Nanobody design against a DUF3006 domain-containing protein

The target is a DUF3006 domain-containing protein from Eubacteriales.

Target sequence: MIVVVDRFEGKFAVIEFPDRTTKDVPLDNLPSSLKPGDCLLFDDGKYSVAPEETEKRKAIIRDMMKSMWSDK

Starting nanobody, numbered sequentially along the chain: QVQLQESGGGLVQAGESLRLSCAASGGITLRHVMGWFRQAPGKEREFVASIFSLREIIYAMDFVKGRFTISRDNSKNTLYLQMNSLKPEDTAVYYCAARYIDVLRLTASPISYWGQGTQVTVSS

Structure prediction before any mutation:
Amino acid sequence: MIVVVDRFEGKFAVIEFPDRTTKDVPLDNLPSSLKPGDCLLFDDGKYSVAPEETEKRKAIIRDMMKSMWSDK
Amino acid sequence: QVQLQESGGGLVQAGESLRLSCAASGGITLRHVMGWFRQAPGKEREFVASIFSLREIIYAMDFVKGRFTISRDNSKNTLYLQMNSLKPEDTAVYYCAARYIDVLRLTASPISYWGQGTQVTVSS
């Protein structure tokens, strides 16, 4: 599943899951050089980088940031 | 209750600068996109720029690129618009807005929050 880095707290990253819950994950269990908003692949208890998914989602969000204000 | 309070508007001469502020309260977080809009007399409300601090993403319209800078101080929960090299065409009421975005589902909530606006008048 795809999860996202919310923020860093000391030696932990706060990871957001699709059900909107968060988990504090030790940095030792995570890839290096993560930033808030980076996507990770969470599979079988392991976190790996998802750079193509990260950039794809950033592009989608950036396009939304103009149009998302339209009344429905 | 969400509140957005703009300040910093006023009367300036062309070529001068202004900095607008928008103080956010009542549940606005890093998961909200915040933005600036403007509305000149007799015109439709116009998107200027927005910022999403969680992903460090900024979207700004071409007509303000290089002149206006959007920023957000998350510790003060305050949105800024630095407006340089102002032109008479920039005369408008400037509005602050906020809207939640779900970064995993790539959806925005149906509710947008708006401030009351602050007047910017640029004389030639």
């Amino acid at each position: 599943m795809i999860v996202v880095v919310d923020r860093f707290e000391g030696k932990f990253a706060v990871i957001e899951f699709p059900d909107r819950t968060t988990k504090d994950v030790p940095l030792d269990n995570l890839p290096s050089s993560l930033k808030p908003g980076d996507c990770l692949l969470f599979d079988d208890g392991k976190y790996s980088v998802a750079p193509e998914e990260t950039e794809k989602r950033k592009a989608i969000i950036r396009d939304m940031m103009k149009s998302m204000w339209s009344d429905k | 209750q969400v509140q957005l309070q703009e300040s910093g508007g006023g009367l300036v001469q062309a070529g001068e600068s202004l900095r607008l502020s928008c103080a956010a309260s009542g549940g606005i977080t890093l998961r909200h996109v915040m933005g600036w809009f403007r509305q000149a007399p007799g015109k439709e409300r116009e998107f200027v720029a927005s910022i999403f601090s969680l992903r460090e993403i900024i979207y700004a319209m071409d007509f303000v690129k290089g002149r206006f800078t959007i920023s957000r101080d998350n510790s003060k929960n305050t949105l800024y618009l630095q407006m340089n090299s102002l032109k008479p065409e920039d005369t408008a009421v400037y509005y602050c807005a906020a809207r939640y975005i779900d970064v995993l589902r790539l959806t925005a909530s149906p509710i947008s929050y708006w401030g009351q606006g602050t007047q910017v008048t640029v004389s030639s």

All structures and binding outcomes here are predicted by computer, and none has been measured.

The first variant combines I58P in CDR2 with I101L in CDR3 and comes out level with the starting design in the prediction. Binder Ile58 only grazes target Met65, and proline there makes no consistent contact. Leu101 keeps the isoleucine's packing against target Ile61 and Met68 and also reaches Met64. The pair brings no net gain, so the starting design remains the current lead.

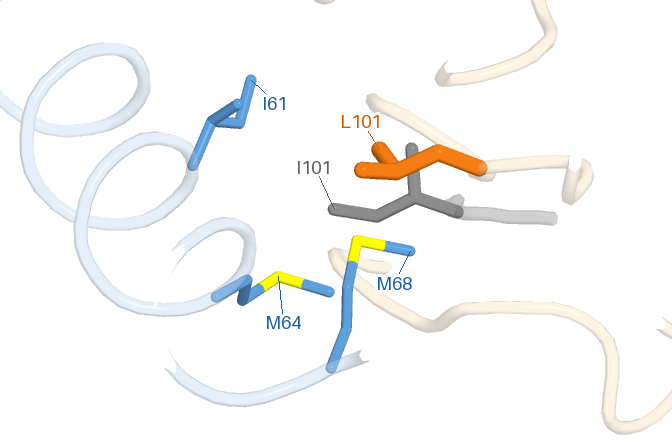
I101L is shown with the old side chain in gray, the new one in orange, and target Ile61, Met64 and Met68 in blue. Only one of the repeated predictions is pictured each time, with dashes for its possible hydrogen bonds; the description keeps to bonds found in a majority of the models.

I101V, made alone, is expected to bind about as well as the current lead and is not kept. The shorter valine still rests on target Ile61 but no longer reaches Met68, which suggests that this particular contact is dispensable.

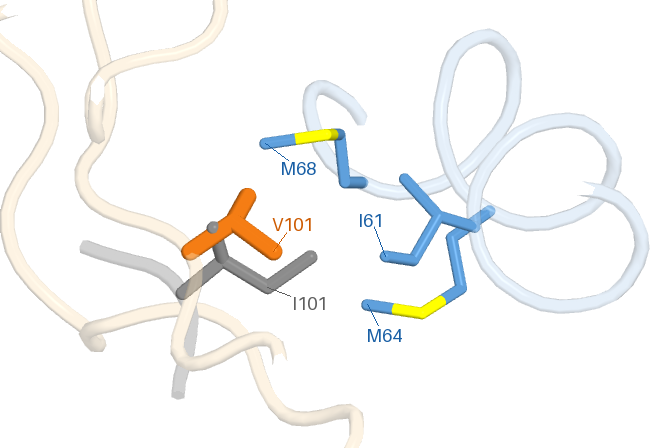
I101V is shown beside target Ile61, Met64 and Met68.

Pairing Y59D in CDR2 with D102E in CDR3 makes no clear difference in silico. Binder Tyr59 lies against target Arg62 and Lys66, whereas aspartate retains only Lys66. Glu102 preserves the salt bridge that Asp102 forms with target Arg20, as suits a slightly longer side chain of the same charge. Neither change is carried forward.

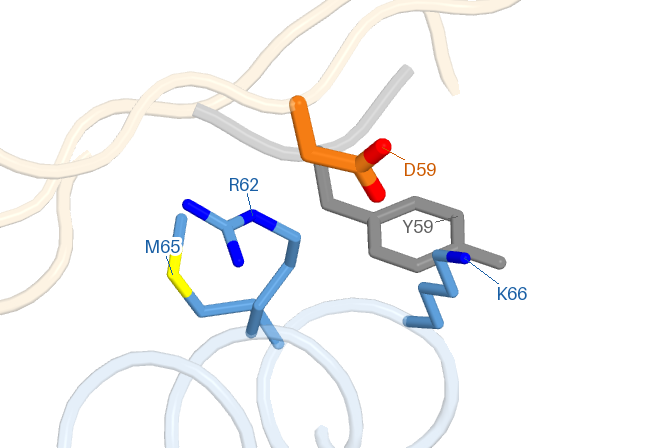
Y59D appears with target Arg62, Met65 and Lys66.

With L104I in CDR3, predicted binding holds steady and the current lead stays. Binder Leu104 covers target strand residues Ile2, Val3, Val4, Glu16 and Phe17. Isoleucine, which branches closer to the backbone, gives up Ile2 and Val3 and picks up Pro18, while the backbone hydrogen bond to target Arg57 survives. This largely hydrophobic patch seems to accept either shape.

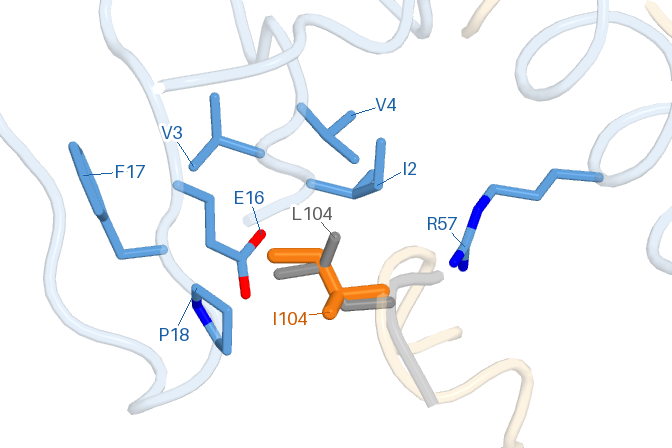
L104I is drawn among target Ile2, Val3, Val4, Glu16, Phe17, Pro18 and Arg57.

A variant with S50K and L54I, both in CDR2, ties with the current lead in the prediction and is set aside. Binder Ser50 hydrogen-bonds to the backbone of target Met65. The longer lysine bonds to the Met68 backbone as well and lies along Met65 and Trp69. Binder Leu54 only brushes target Asp6, Pro36 and Gly37, while isoleucine settles against the latter two. Elsewhere, binder Tyr59 and Ser112 gain hydrogen bonds, but Arg99 loses one and Ile57 leaves target Lys58, so gains and losses may cancel.

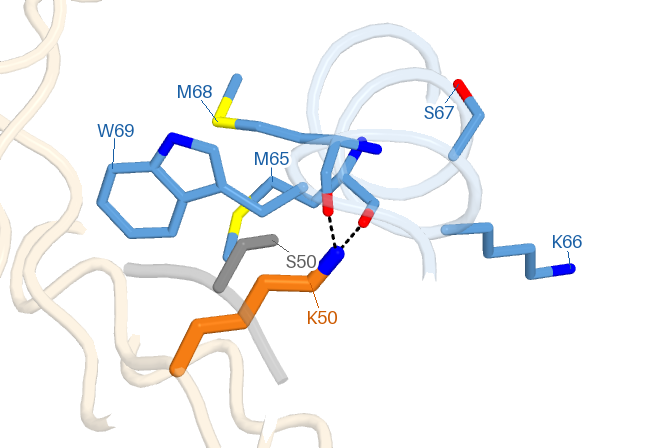
S50K is shown with target Met65, Lys66, Ser67, Met68 and Trp69.

M34R in CDR1 neither outperforms nor underperforms in silico, and it is dropped. Binder Met34 has only a glancing contact with target Trp69, and arginine finds no stable partner on the target. The position probably contributes little to the interface.

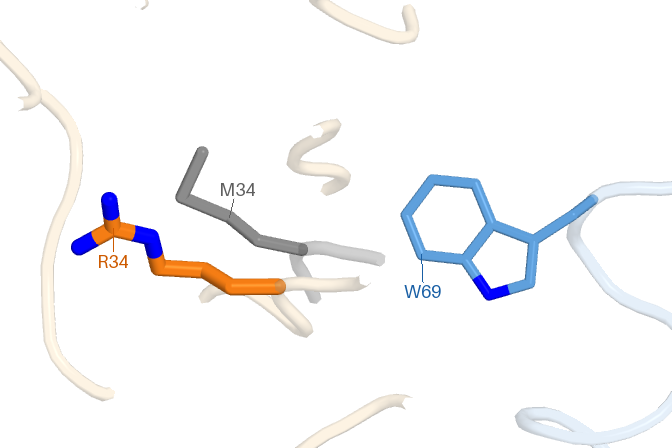
M34R is shown with target Trp69.

The CDR3 change A97G leaves expected binding about where it was. Removing the alanine's methyl group reduces its packing against target Trp69 to a faint touch, and binder Ile101 also loses contact with target Ile61. Neither loss appears costly, and the current lead retains alanine.

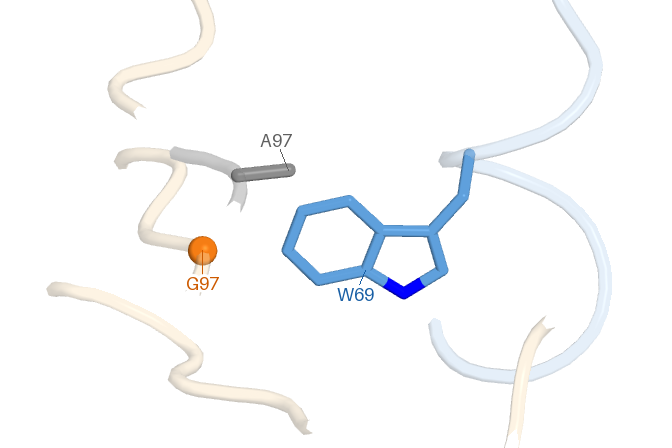
A97G appears next to target Trp69.

Reversing a CDR3 charge with D102R gives a variant on a par with the current lead in the prediction. The salt bridge to target Arg20 is replaced by two arginines lying against each other, their positive charges close. Binder Leu104 also loses target Glu16, and binder Arg105 loses its hydrogen bond to the Pro18 backbone. The salt bridge seems to be worth little, as is common when water competes for the charges. The change is not adopted.

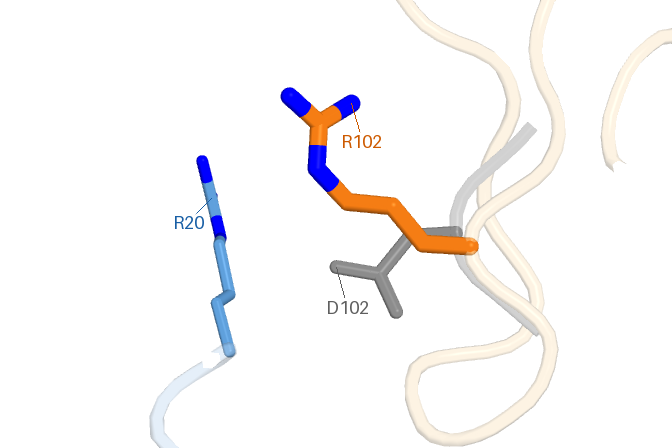
D102R is drawn beside target Arg20.

V33F in CDR1 matches the current lead in silico without replacing it. Phenylalanine meets the same target helix residues as valine: Met65, Met68 and Trp69. Binder Leu30 gains a contact with target Pro36, and binder Leu54 one with Lys58, but extra hydrophobic bulk here brings no evident reward.

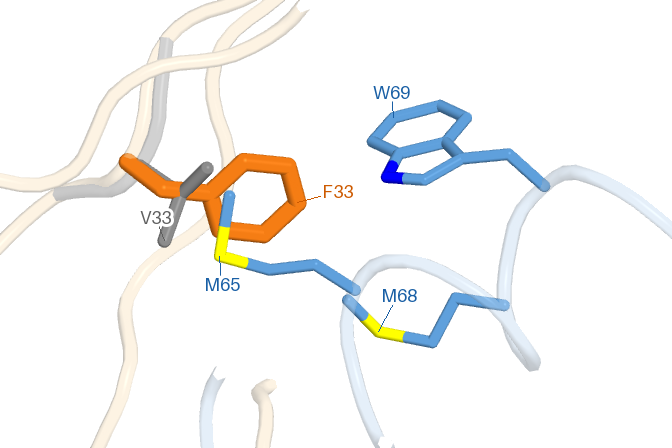
V33F is shown with target Met65, Met68 and Trp69, with the old binder laid onto the new pose.

Together, M34K and L104R are expected to make neither a stronger nor a weaker binder, and both are left behind. Lys34, like methionine, hardly reaches target Trp69. Arg104 exchanges the leucine's hydrophobic contacts for salt bridges with target Asp6 and Glu16, keeping the backbone bond to Arg57. Meanwhile binder Arg31 loses its bridge to Glu16, binder Asp102 its bridge to target Arg20, and binder Arg105 its bond to target Pro18. The new arginine may largely displace existing polar contacts.

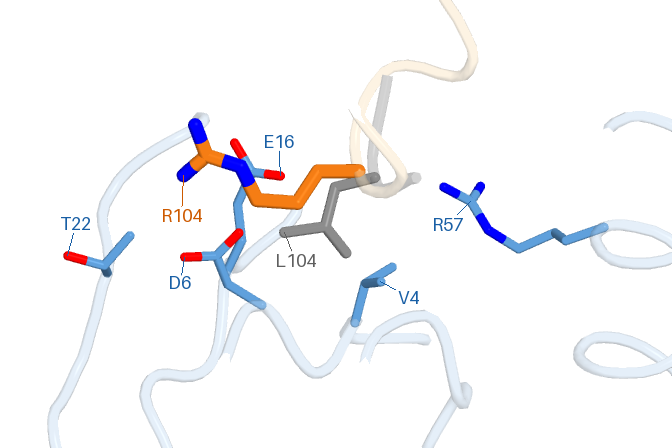
L104R is shown with target Val4, Asp6, Glu16, Thr22 and Arg57, with the old binder laid onto the new pose.

T107V in CDR3 leaves the prediction essentially unchanged and is not retained. Threonine and valine both just skim target Met64, so swapping a hydroxyl for a methyl probably has little to act on.

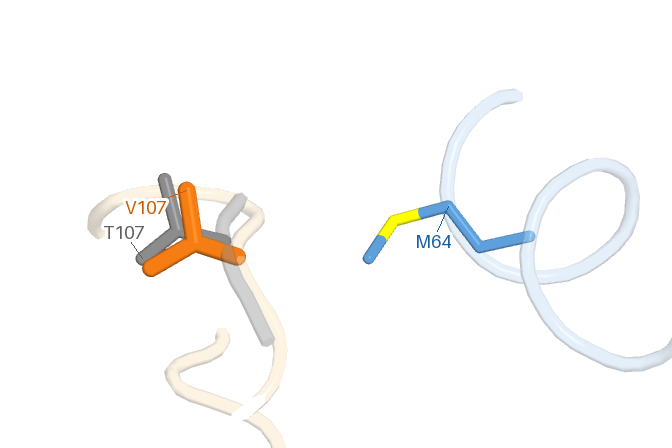
T107V appears near target Met64.

L54F in CDR2 comes out ahead in the prediction and becomes the current lead. Where leucine only brushes target Asp6, Pro36 and Gly37, phenylalanine rests against Val4, Asp6 and Gly37. Its broad ring plausibly fills space over the target's strands that leucine leaves open. The earlier isoleucine, tested alongside S50K, packed against neither Val4 nor Asp6, which fits the idea that reach and shape matter here.

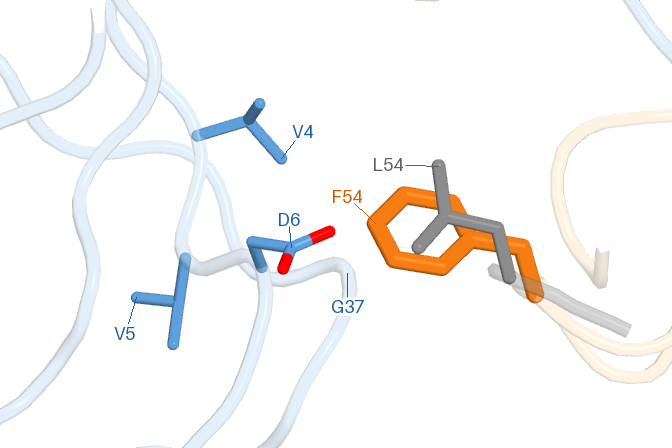
L54F is drawn with target Val4, Val5, Asp6 and Gly37.

Built on Phe54, the variant with V33L and R55Y outperforms the current lead in silico, and both changes are carried forward. Leu33 touches target Met65, Met68 and Trp69, just as valine does. Tyr55 keeps the arginine's hydrogen bond to the target Gly37 backbone and its packing with Gly37 and Ile61, and adds Lys58. A neutral ring may suit that lysine better than another positive charge does, though neither change is tested alone. Elsewhere, binder Tyr100 gains target Arg20, while binder Phe47, Ser50 and Ile57 lose their respective contacts with target Lys66, Met65 and Ile61.

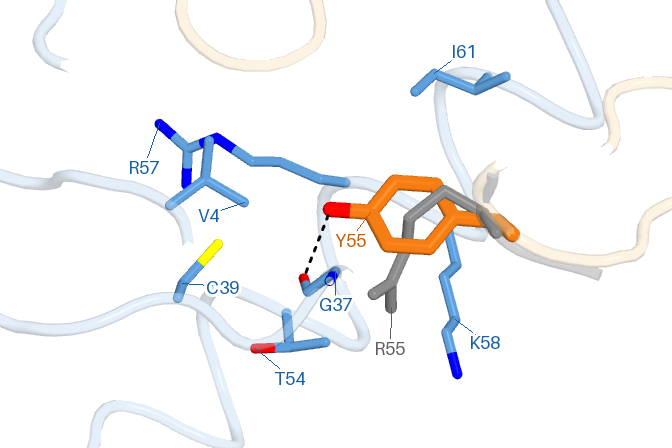
R55Y is shown among target Val4, Gly37, Cys39, Thr54, Arg57, Lys58 and Ile61.

Combining Y55A with V103T puts the variant far behind in the prediction, so the current lead stands. Ala55 still touches target Lys58 but loses the hydrogen bond to Gly37 and the packing with Gly37 and Ile61. Thr103 keeps the valine's backbone bond to target Arg57 and its contact with Ile61, but loses Val4 and brings a hydroxyl into a hydrophobic spot. Among other shifts, binder Ile101 leaves target Ile61 as binder Ile57 returns to it, and binder Arg105 ends up near the like charge of target Arg20. Thinner packing around target Val4 and Ile61 is a likely cause, but the cost cannot be divided between the two changes.

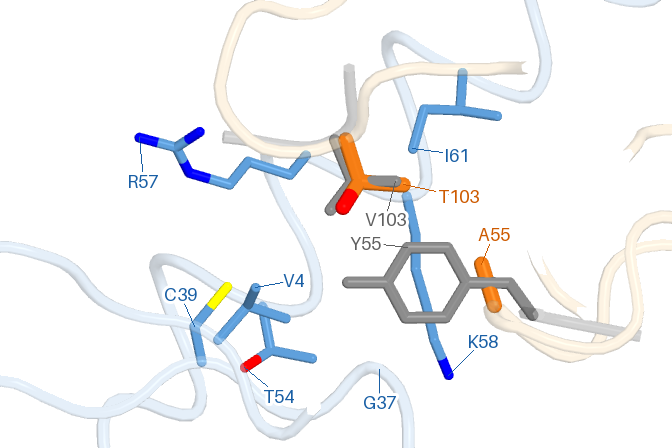
Y55A and V103T are shown with target Val4, Gly37, Cys39, Thr54, Arg57, Lys58 and Ile61.

L33N in CDR1 is expected to give a stronger binder, and this variant takes over as the current lead. Asparagine keeps the leucine's contacts with target Met65 and Met68 but lets go of Trp69, while binder Ile57 regains target Ile61. The contacts do not clearly explain the gain. Valine, phenylalanine and leucine all touch Trp69, so a compact polar residue may let the target helix settle a little differently.

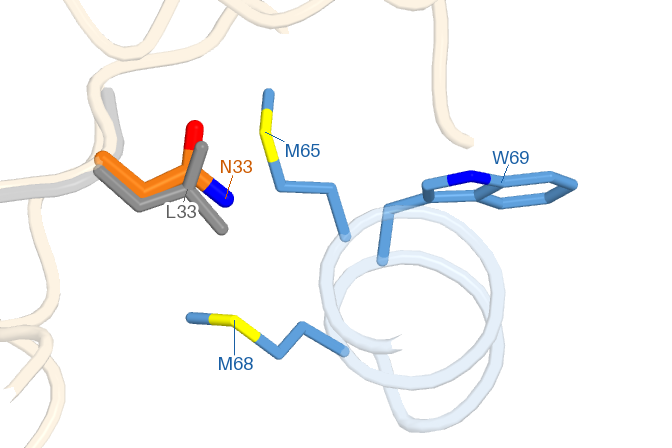
L33N appears beside target Met65, Met68 and Trp69.

With F52I in CDR2, the variant underperforms by a wide margin in silico, and phenylalanine stays. Isoleucine contacts the same target residues, Ile61 and Met65, but its neighbours are affected: binder Ile57 loses Ile61 and binder Val103 loses target Val4. Binder Arg105 also approaches target Arg20, while binder Asp102 is no longer close to target Glu16. The flat ring may support the surrounding packing in a way that a smaller, branched side chain cannot.

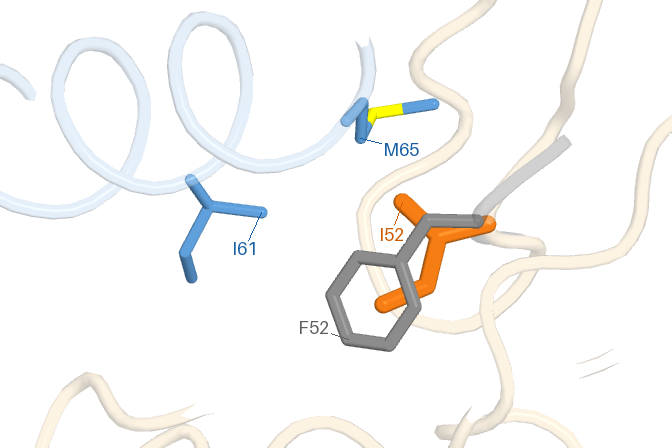
F52I is drawn against target Ile61 and Met65.

The best design overall carries V33N, L54F and R55Y, and comes out far ahead of the starting nanobody in the prediction, with a confidently modelled interface.

Final sequence: QVQLQESGGGLVQAGESLRLSCAASGGITLRHNMGWFRQAPGKEREFVASIFSFYEIIYAMDFVKGRFTISRDNSKNTLYLQMNSLKPEDTAVYYCAARYIDVLRLTASPISYWGQGTQVTVSS

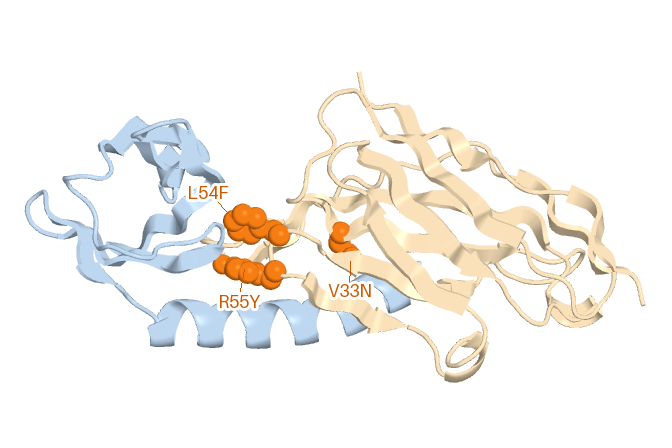
The whole final complex is shown with the target in pale blue, the binder in pale orange, and the side chains changed by V33N, L54F and R55Y as orange spheres.

The predictions favor a binder that closely covers the target surface running from Val4 and Gly37 to the helix face of Ile61, Met65 and Met68. In CDR2 this means aromatic side chains: Phe52 against target Ile61 and Met65, Phe54 over Val4, Asp6 and Gly37, and Tyr55 bonding to the Gly37 backbone while resting on Lys58 and Ile61. Single changes support both phenylalanines, whereas the evidence for Tyr55 comes only from paired changes. At binder position 33, asparagine is preferred to leucine, and a large ring offers nothing over valine.

In CDR3, the favored design keeps hydrophobic Val103, Leu104 and Leu106, with backbone hydrogen bonds from the first two to target Arg57, although position 104 tolerates other side chains. Binder Arg31 pairs with target Asp6 and Glu16, but like Leu106 it is never varied. Changes at binder positions 34, 50, 58, 59, 97, 101, 102 and 107, some made in pairs, are neutral on the starting design, and rearranging salt bridges brings no predicted gain. What the predictions disfavor is replacing the Phe52 ring with a smaller branched residue, or cutting back Tyr55 while making Val103 polar.